Designing an antibody Fv against an acyl-CoA thioester hydrolase

The target is an acyl-CoA thioester hydrolase from Alphaproteobacteria, or possibly one domain of it. The site spans several beta strands, a helix and the C-terminal end of the sequence. Every structure and binding effect described here is a computational prediction, not a measurement.

Target sequence: MAGIVYYANYLKFIERARSEWVRSLGVDQRQLKDEAGVVFAVRRIEADYLAPARFEDELTVTTALHAVTPARLVLDQTVSRADAALFQARVTLVAMDGRGAPVRLPAALRAAL

Starting antibody: VH: EVQLVQSGAEVKKPGSSVKVSCKASGGSFSIFAISWVRQAPGQGLEWMGGISLYDDTTNYAQKFQGRVTITADESTSTAYMELSSLRSEDTAVYYCARGNPFNPFRILSWGQGTLVTVSS VL: NFMLTQPHSVSESPGKTVTISCTRSSGNDPEYLIYWYQQRPGSAPTTVIYRNDERPSGVPDRFSGSIDSSSNSASLTISGLKTEDEADYYCQSHDSFSLRIVFGGGTKLTVL

Predicted starting complex, target first:
Amino acid sequence: MAGIVYYANYLKFIERARSEWVRSLGVDQRQLKDEAGVVFAVRRIEADYLAPARFEDELTVTTALHAVTPARLVLDQTVSRADAALFQARVTLVAMDGRGAPVRLPAALRAAL
Amino acid sequence: EVQLVQSGAEVKKPGSSVKVSCKASGGSFSIFAISWVRQAPGQGLEWMGGISLYDDTTNYAQKFQGRVTITADESTSTAYMELSSLRSEDTAVYYCARGNPFNPFRILSWGQGTLVTVSS
Amino acid sequence: NFMLTQPHSVSESPGKTVTISCTRSSGNDPEYLIYWYQQRPGSAPTTVIYRNDERPSGVPDRFSGSIDSSSNSASLTISGLKTEDEADYYCQSHDSFSLRIVFGGGTKLTVL
């Protein structure tokens, strides 16, 4: 069947890229959840679909800091084919405890930025 | 402390090219983000472009796209900026600047500057 | 694609307080990051404020930064003004999608 599903799942691509970006800052999300009961949650995504991806396109995801406060991390993510942007998103992340209450971002994350 | 030491002043003719070097000491060069910023006499700061050594990517200001090339040599811990097709308005002090690895827009240190004079 | 606008010059007497503005030309973005640099004649710039209101180690606490999202602006405030504060001051921001750094035009601070 057509491979349309593979290239249309931009949100999965950028989620994987965000997880890797946070890990590269020295933040282990699994350990944070297990030891402190804290998870990152997407509070908001603002996205633009600029052009369709084709099956077997080689895609690049860039992740860049837009803003950070004690409570919020805002990332700009772009999915590109070569030099052309296909999808852009501004993603607002928060940290939450096991009750769903907002908590401060991990100190190590903010120190790295 | 990371220090950035740039190559010496240059005098160039219109139409030629210049290549300015920026040698880093201290820190781990392989994860640096290096930006190039110029300042014409009596004028403000102007970002030209940068290189992220962690993922070996470059980005250029639209004004300089096609005329500027930014490279790095990890074996010598040195970044380079080459500006081609020089004109008199390219006369400026050229700075290299080191960004935070994960927030390259936060400049942590500056080179001393390199004066490039373009005159006939 | 945006510009940062600063007053060309400001002046104030020693011991007083001065505020330097930095206004973003476009975008309706309530959250953004501003950095401030001091440049003395003949020297490279140095950071005095990062991430809107944070001071690097060694920068006196009389330097402070703020943002006002409703007016799309940022401010550098220097209290207890000293003659050594006489310099050019630049604000800087970035565009995270295009990965561009943008500087303001600079403000010459004179301490009379």
């Amino acid at each position: 069947m057509a491979g349309i599903v593979y290239y249309a799942n931009y949100l999965k691509f950028i989620e994987r890229a965000r997880s890797e970006w946070v890990r590269s800052l020295g933040v282990d999300q699994r350990q944070l959840k297990d030891e402190a009961g804290v998870v990152f949650a997407v509070r908001r995504i603002e996205a633009d679909y600029l052009a369709p991806a084709r099956f077997e396109d080689e895609l690049t995801v860039t992740t860049a800091l837009h803003a950070v406060t004690p409570a919020r991390l805002v990332l700009d993510q772009t999915v590109s084919r070569a030099d052309a942007a296909l999808f852009q998103a501004r993603v607002t992340l928060v940290a939450m405890d096991g009750r769903g209450a907002p908590v401060r971002l991990p100190a190590a994350l903010r120190a790295a930025l | 402390e990371v220090q950035l030491v740039q190559s010496g002043a240059e005098v160039k003719k219109p139409g030629s090219s210049v290549k300015v070097s920026c040698k880093a000491s201290g820190g781990s060069f392989s994860i640096f983000a290096i930006s190039w910023v110029r300042q014409a006499p009596g004028q403000g700061l102007e970002w030209m472009g940068g290189i992220s050594l962690y993922d070996d990517t470059t980005n250029y200001a639209q004004k300089f796209q096609g005329r500027v090339t930014i490279t790095a040599d990890e074996s010598t811990s040195t970044a380079y900026m080459e500006l081609s097709s020089l004109r008199s308005e390219d006369t400026a002090v050229y700075y290299c600047a080191r960004g935070n690895p994960f927030n390259p827009f936060r400049i942590l240190s500056w080179g001393q500057g390199t004066l490039v004079t373009v005159s006939s | 694609n945006f510009m940062l606008t600063q007053p060309h010059s400001v002046s104030e007497s020693p011991g007083k307080t001065v505020t330097i503005s930095c206004t973003r030309s476009s975008g309706n973005d309530p959250e953004y990051l501003i950095y401030w640099y001091q440049q003395r004649p003949g020297s490279a710039p140095t950071t005095v404020i990062y991430r809107n209101d944070e001071r690097p180690s060694g920068v006196p606490d009389r330097f402070s930064g703020s943002i006002d999202s409703s007016s799309n602006s940022a401010s550098l405030t220097i209290s207890g003004l000293k003659t050594e504060d006489e310099a050019d001051y630049y604000c800087q921001s970035h565009d995270s999608f295009s990965l561009r750094i943008v500087f303001g035009g600079g403000t010459k601070l004179t301490v009379l």

Antibody residues carry H: for the heavy chain or L: for the light, target residues have no prefix, and numbering is sequential along each chain. Each design is compared with the baseline, the best design so far.

H:L108, in CDR-H3, has no lasting contact with the target. What does H:L108R do? It comes out ahead in the prediction and becomes the baseline. The arginine only grazes A111, A112 and L113, but its positive charge may suit the exposed carbonyl oxygens at this helix end.

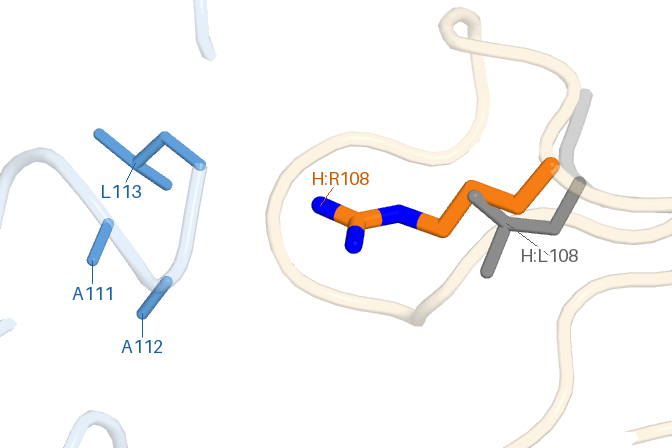
H:L108R near A111, A112 and L113, with the old side chain gray, the new one orange and target residues blue. Each close-up shows one of several predicted models, with close polar atoms joined by dashes; the text counts only contacts that most of the models share.

H:F102 rests against W21, S24 and L25, while L:E54 forms a salt bridge with R110. How does H:F102T+L:E54D fare? It is expected to be a weaker binder and is dropped. The antibody docks differently, with the threonine against E56 and L59 and hydrogen-bonded to the D57 backbone, and the aspartate disengaged. Losing either the large hydrophobic group or the salt bridge could be responsible.

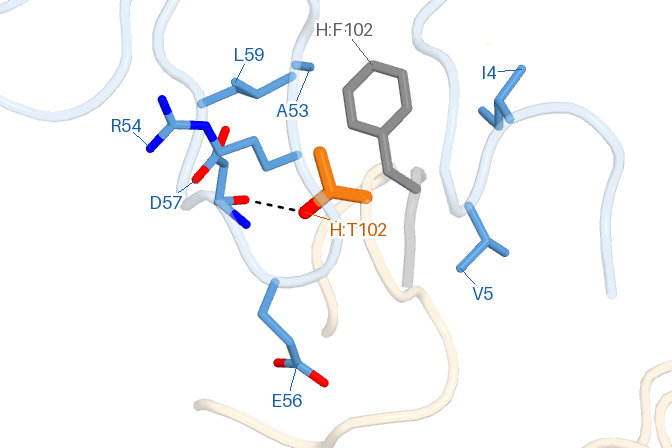
H:F102T near E56, D57 and L59, with the two binders superimposed.

L:D29 hydrogen-bonds to H66 and pairs with R90, and L:H94 bonds to the L65 backbone. What follows from L:D29T+L:H94N? Predicted binding is about unchanged, and the baseline stays. Neither new residue holds a contact, but H:P101 gains a backbone hydrogen bond to W21, H:F102 meets A112 and H:I31 meets D28. These heavy-chain gains may offset the light-chain losses.

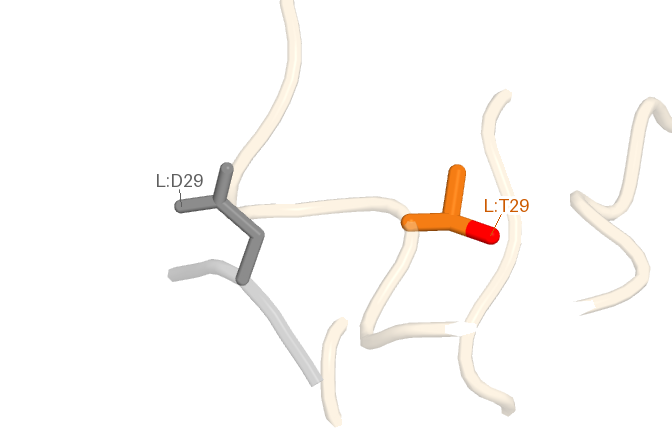
L:D29T with the two binders superimposed and no target residue near enough to draw.

H:P101 makes no consistent contact in the baseline. What is the effect of H:P101A? The prediction comes out about level, and the substitution is not kept. Alanine finds no partner either, and the rigid proline ring appears dispensable.

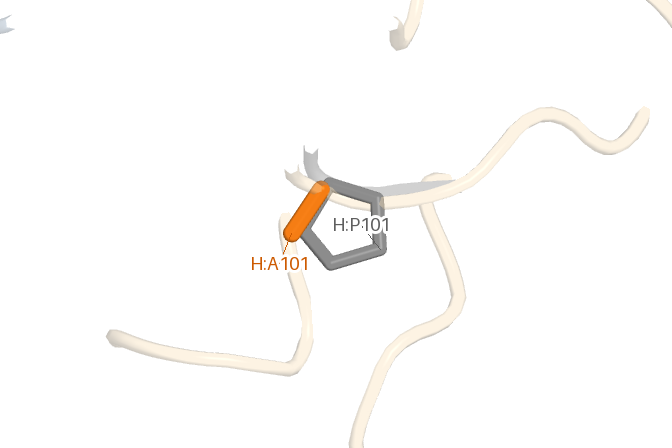
H:P101A, with no target residue near enough to draw.

L:L33 lies against L65 and A67, and L:E54 pairs with R110. Where does L:L33Y+L:E54D land? It comes out behind in the prediction and is discarded. Tyrosine keeps A67 and bonds to the V68 backbone but leaves L65, while L:E31 and L:H94 lose polar contacts. The aspartate misses R110. The larger ring may displace its neighbors, or the shorter acid may lack the reach.

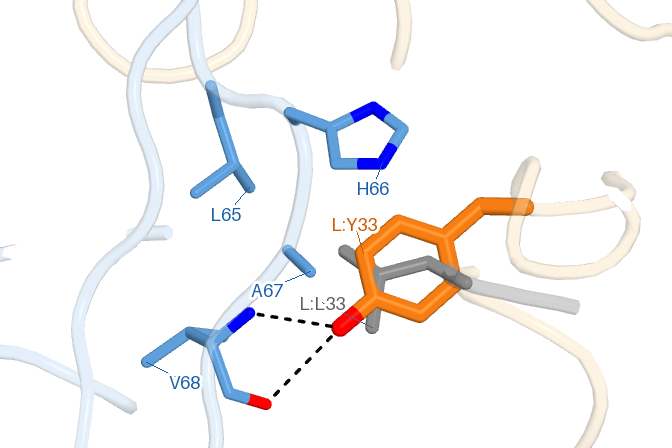
L:L33Y near L65, H66, A67 and V68.

With H:P101 unengaged and H:F102 on W21, S24 and L25, what does H:P101A+H:F102L bring? The pair is predicted to stabilize the complex and is carried forward. Alanine touches S24, while leucine nestles among W21, L25 and L113 and hydrogen-bonds to W21 through its own backbone. H:F105 also gains A64, and H:R108 bonds to the A111 backbone. Since alanine alone makes little difference, the likely cause is a better fit of leucine in this hydrophobic patch, perhaps helped by a freer backbone next door.

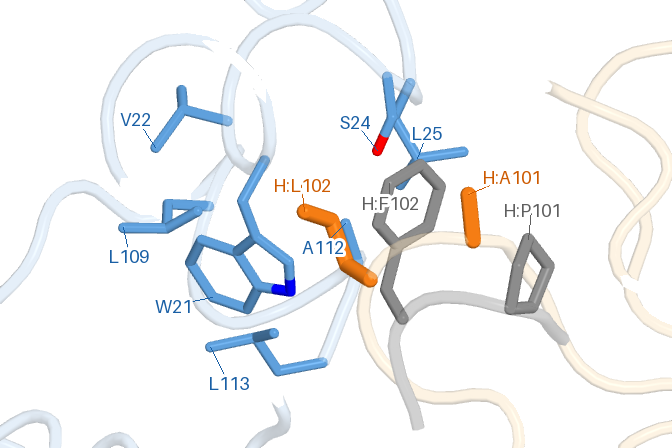
H:P101A+H:F102L near W21, S24, L25, L109 and L113.

H:A101 now sits against S24. How does H:A101E compare? It is expected to be a much weaker binder, so alanine stays. No reliable bound arrangement emerges, leaving no contacts to interpret. A long, charged side chain may be hard to accommodate where compact, nonpolar proline and alanine both fit.

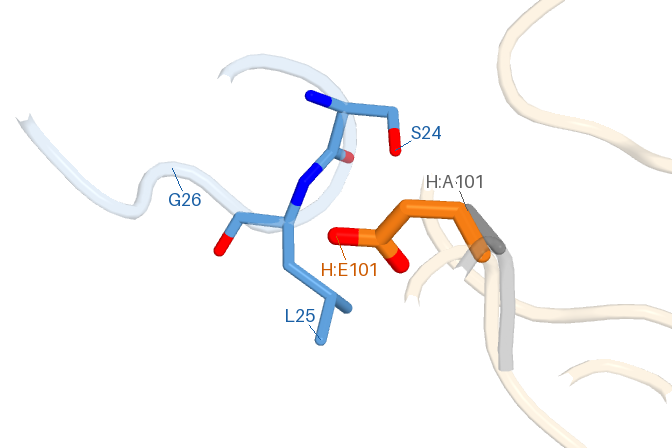
H:A101E overlaid on the baseline pose near S24, L25 and G26.

H:A101 touches S24, H:L102 contacts W21, L25 and L113, and H:R108 bonds to the backbones of A111 and A112. What about H:A101E+H:L102F+H:R108L? It falls far behind in the prediction and is set aside, again without a dependable placement. This is the starting antibody with glutamate at H:101, so the glutamate may be compounding the reversal of earlier gains.

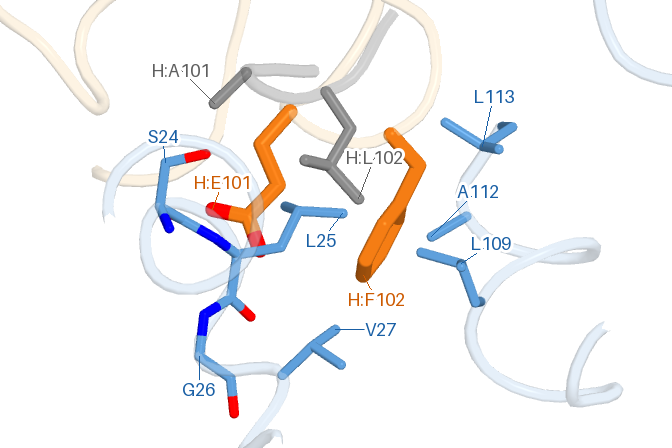
H:A101E+H:L102F overlaid on the baseline pose near S24, L25, L109 and L113.

H:Y54 leans on S24, whereas H:S28 and L:S98 have no regular partners. What comes of H:S28T+H:Y54F+L:S98K? A stronger binder is expected, and all three substitutions enter the baseline. Phenylalanine contacts R23 as well as S24, the other two remain unengaged, and L:E31 loses its backbone bond to H66. Removing the hydroxyl may let the ring settle better on the helix, though no single substitution can be credited.

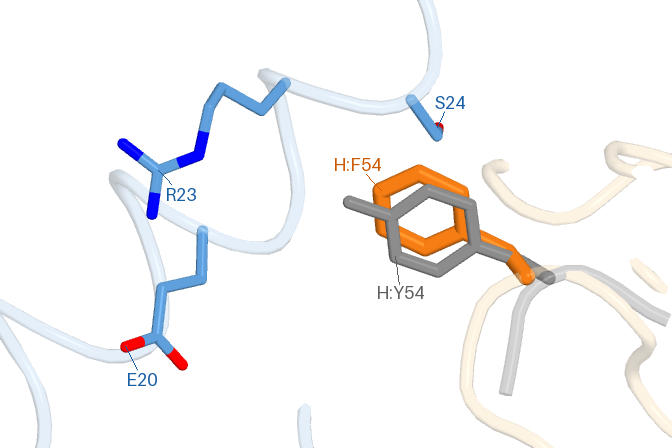
H:Y54F near E20, R23 and S24.

H:N103 touches L65 and L113 and bonds to the L113 backbone, while L:F97 covers D76, Q77, Q88 and A89. How does H:N103D+L:F97P turn out? It is predicted to destabilize the complex severely and is rejected. The antibody cannot be placed with confidence. Aspartate lacks asparagine's hydrogen-bond donor, and proline removes a broad ring while constraining the loop, so either could be at fault.

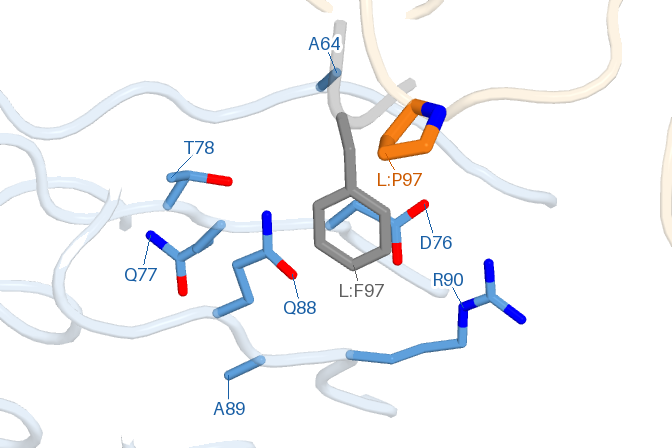
L:F97P near D76, Q77, Q88 and A89.

H:N103 has those same contacts, and L:Y32 just brushes H66. What happens with H:N103H+L:Y32T? The design comes out far behind in the prediction, leaving the baseline in place. Histidine still touches L65 and L113 but lacks the backbone bond, and threonine makes no stable contact. H:N100 and H:R106 also lose their bonds to the A112 and A111 backbones. The bulkier histidine plausibly disturbs this network, although the tyrosine's loss may contribute.

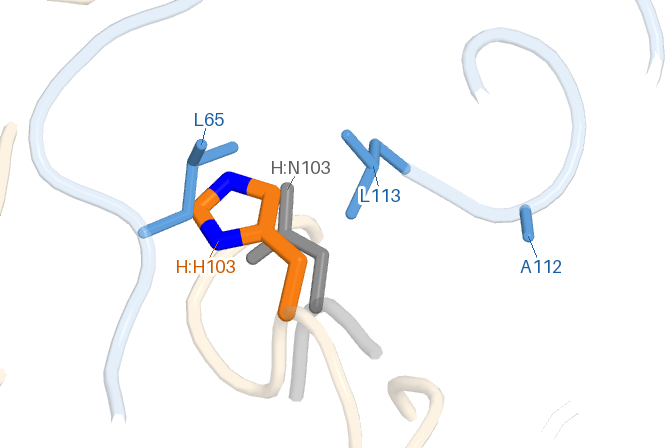
H:N103H near L65, A112 and L113.

L:F97 lies across D76, Q77, Q88 and A89. What does L:F97H do alone? The expected result is a weaker binder, so phenylalanine remains. Histidine gives up A89 while keeping the rest and hydrogen-bonding to T78, and L:S96 gains a bond to the L65 backbone. The added bonds apparently do not repay the loss of a larger, less polar ring on these strands.

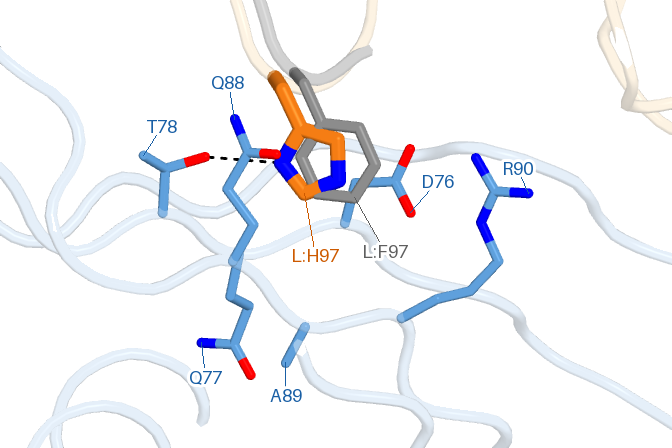
L:F97H near D76, Q77, T78, Q88 and A89.

H:R106 bonds to the backbone of A111, and H:R108 to those of A111 and A112. How does H:R106Y+H:R108E perform? It is predicted to destabilize the complex greatly and goes no further. Tyrosine only skims L113, glutamate has no partner, and H:N103 loses its packing against L113. Giving up both arginines and adding an acid probably suits the partly negative helix end poorly.

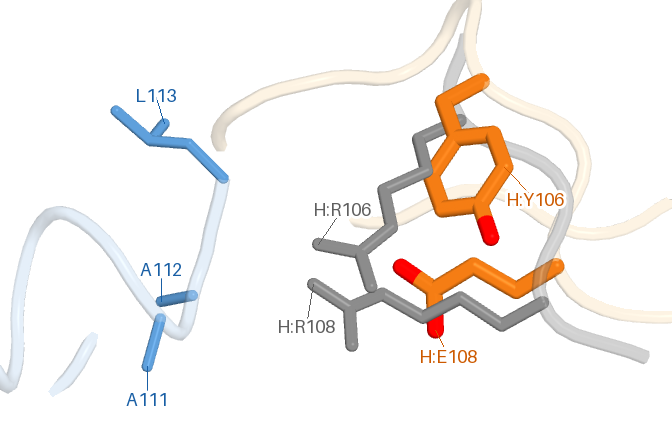
H:R106Y+H:R108E near A111, A112 and L113.

Neither H:D55 nor L:P30 keeps contact with the target. What results from H:D55Y+L:P30K? This design comes out ahead in the prediction and takes over as the baseline. Tyrosine lightly touches W21, lysine stays unengaged, and L:E31 regains its backbone bond to H66. These small contact changes do not clearly explain the gain.

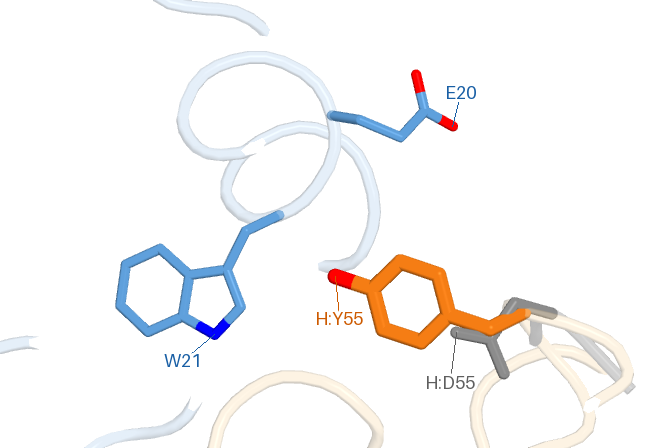
H:D55Y near E20 and W21.

H:L102 fits against W21, L25 and L109, its backbone bonded to W21, and H:R108 holds the A111 and A112 backbones. Where does H:L102F+H:R108A stand? It is expected to bind more weakly and is not adopted. Phenylalanine trades L109 for S24 and loses the hydrogen bond, while alanine reaches nothing. New contacts from H:Y55 and L:H94 seem not to compensate. This agrees with the earlier preference for leucine and arginine without separating their shares.

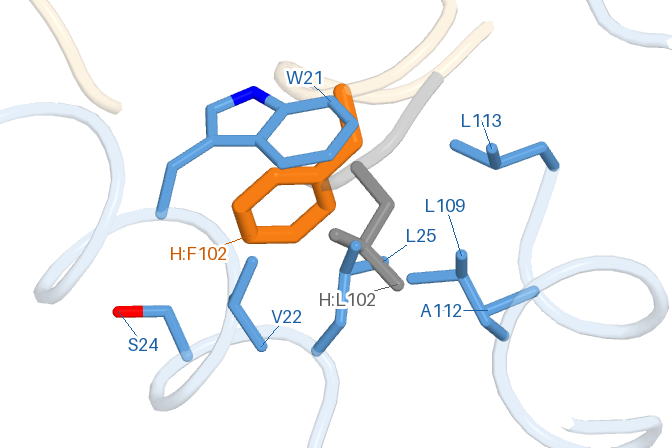
H:L102F near W21, S24, L25 and L109.

The best design overall carries H:S28T+H:Y54F+H:D55Y+H:P101A+H:F102L+H:L108R+L:P30K+L:S98K. It comes out far ahead of the starting antibody in the prediction, with a confidently modelled interface.

Final antibody: VH: EVQLVQSGAEVKKPGSSVKVSCKASGGTFSIFAISWVRQAPGQGLEWMGGISLFYDTTNYAQKFQGRVTITADESTSTAYMELSSLRSEDTAVYYCARGNALNPFRIRSWGQGTLVTVSS VL: NFMLTQPHSVSESPGKTVTISCTRSSGNDKEYLIYWYQQRPGSAPTTVIYRNDERPSGVPDRFSGSIDSSSNSASLTISGLKTEDEADYYCQSHDSFKLRIVFGGGTKLTVL

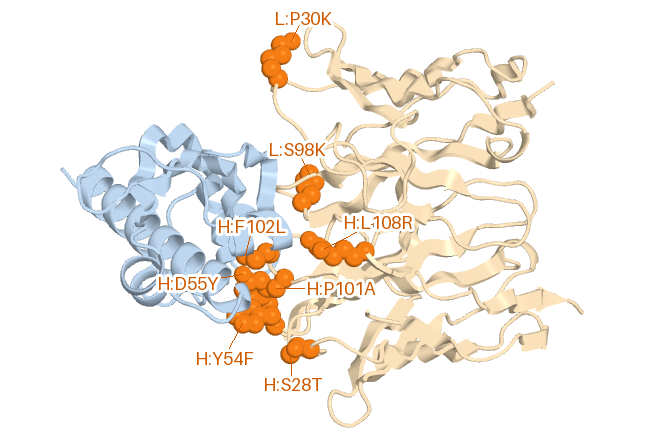
The whole final complex, with the target pale blue, the binder pale orange and side chains that differ from the start as orange spheres.

Against this target, the predictions favor a CDR-H3 that combines hydrophobic fit with hydrogen-bond donors. Leucine at H:102 fits W21, L25 and L109, beside a small alanine at H:101. Asparagines at H:100 and H:103 and arginines at H:106 and H:108 hold the backbone from A111 to L113. On the strands, phenylalanine is favored over histidine at L:97. The best design also has leucine at L:33, a glutamate at L:54 long enough to reach R110, and aromatic rings at H:54 and H:55, though none of these is tested alone.

The predictions most directly disfavor glutamate at H:101. From combined substitutions, they also suggest avoiding a small polar residue at H:102, aspartate or histidine at H:103, a shorter acid at L:54, and the loss of the arginines facing the target's C-terminal end.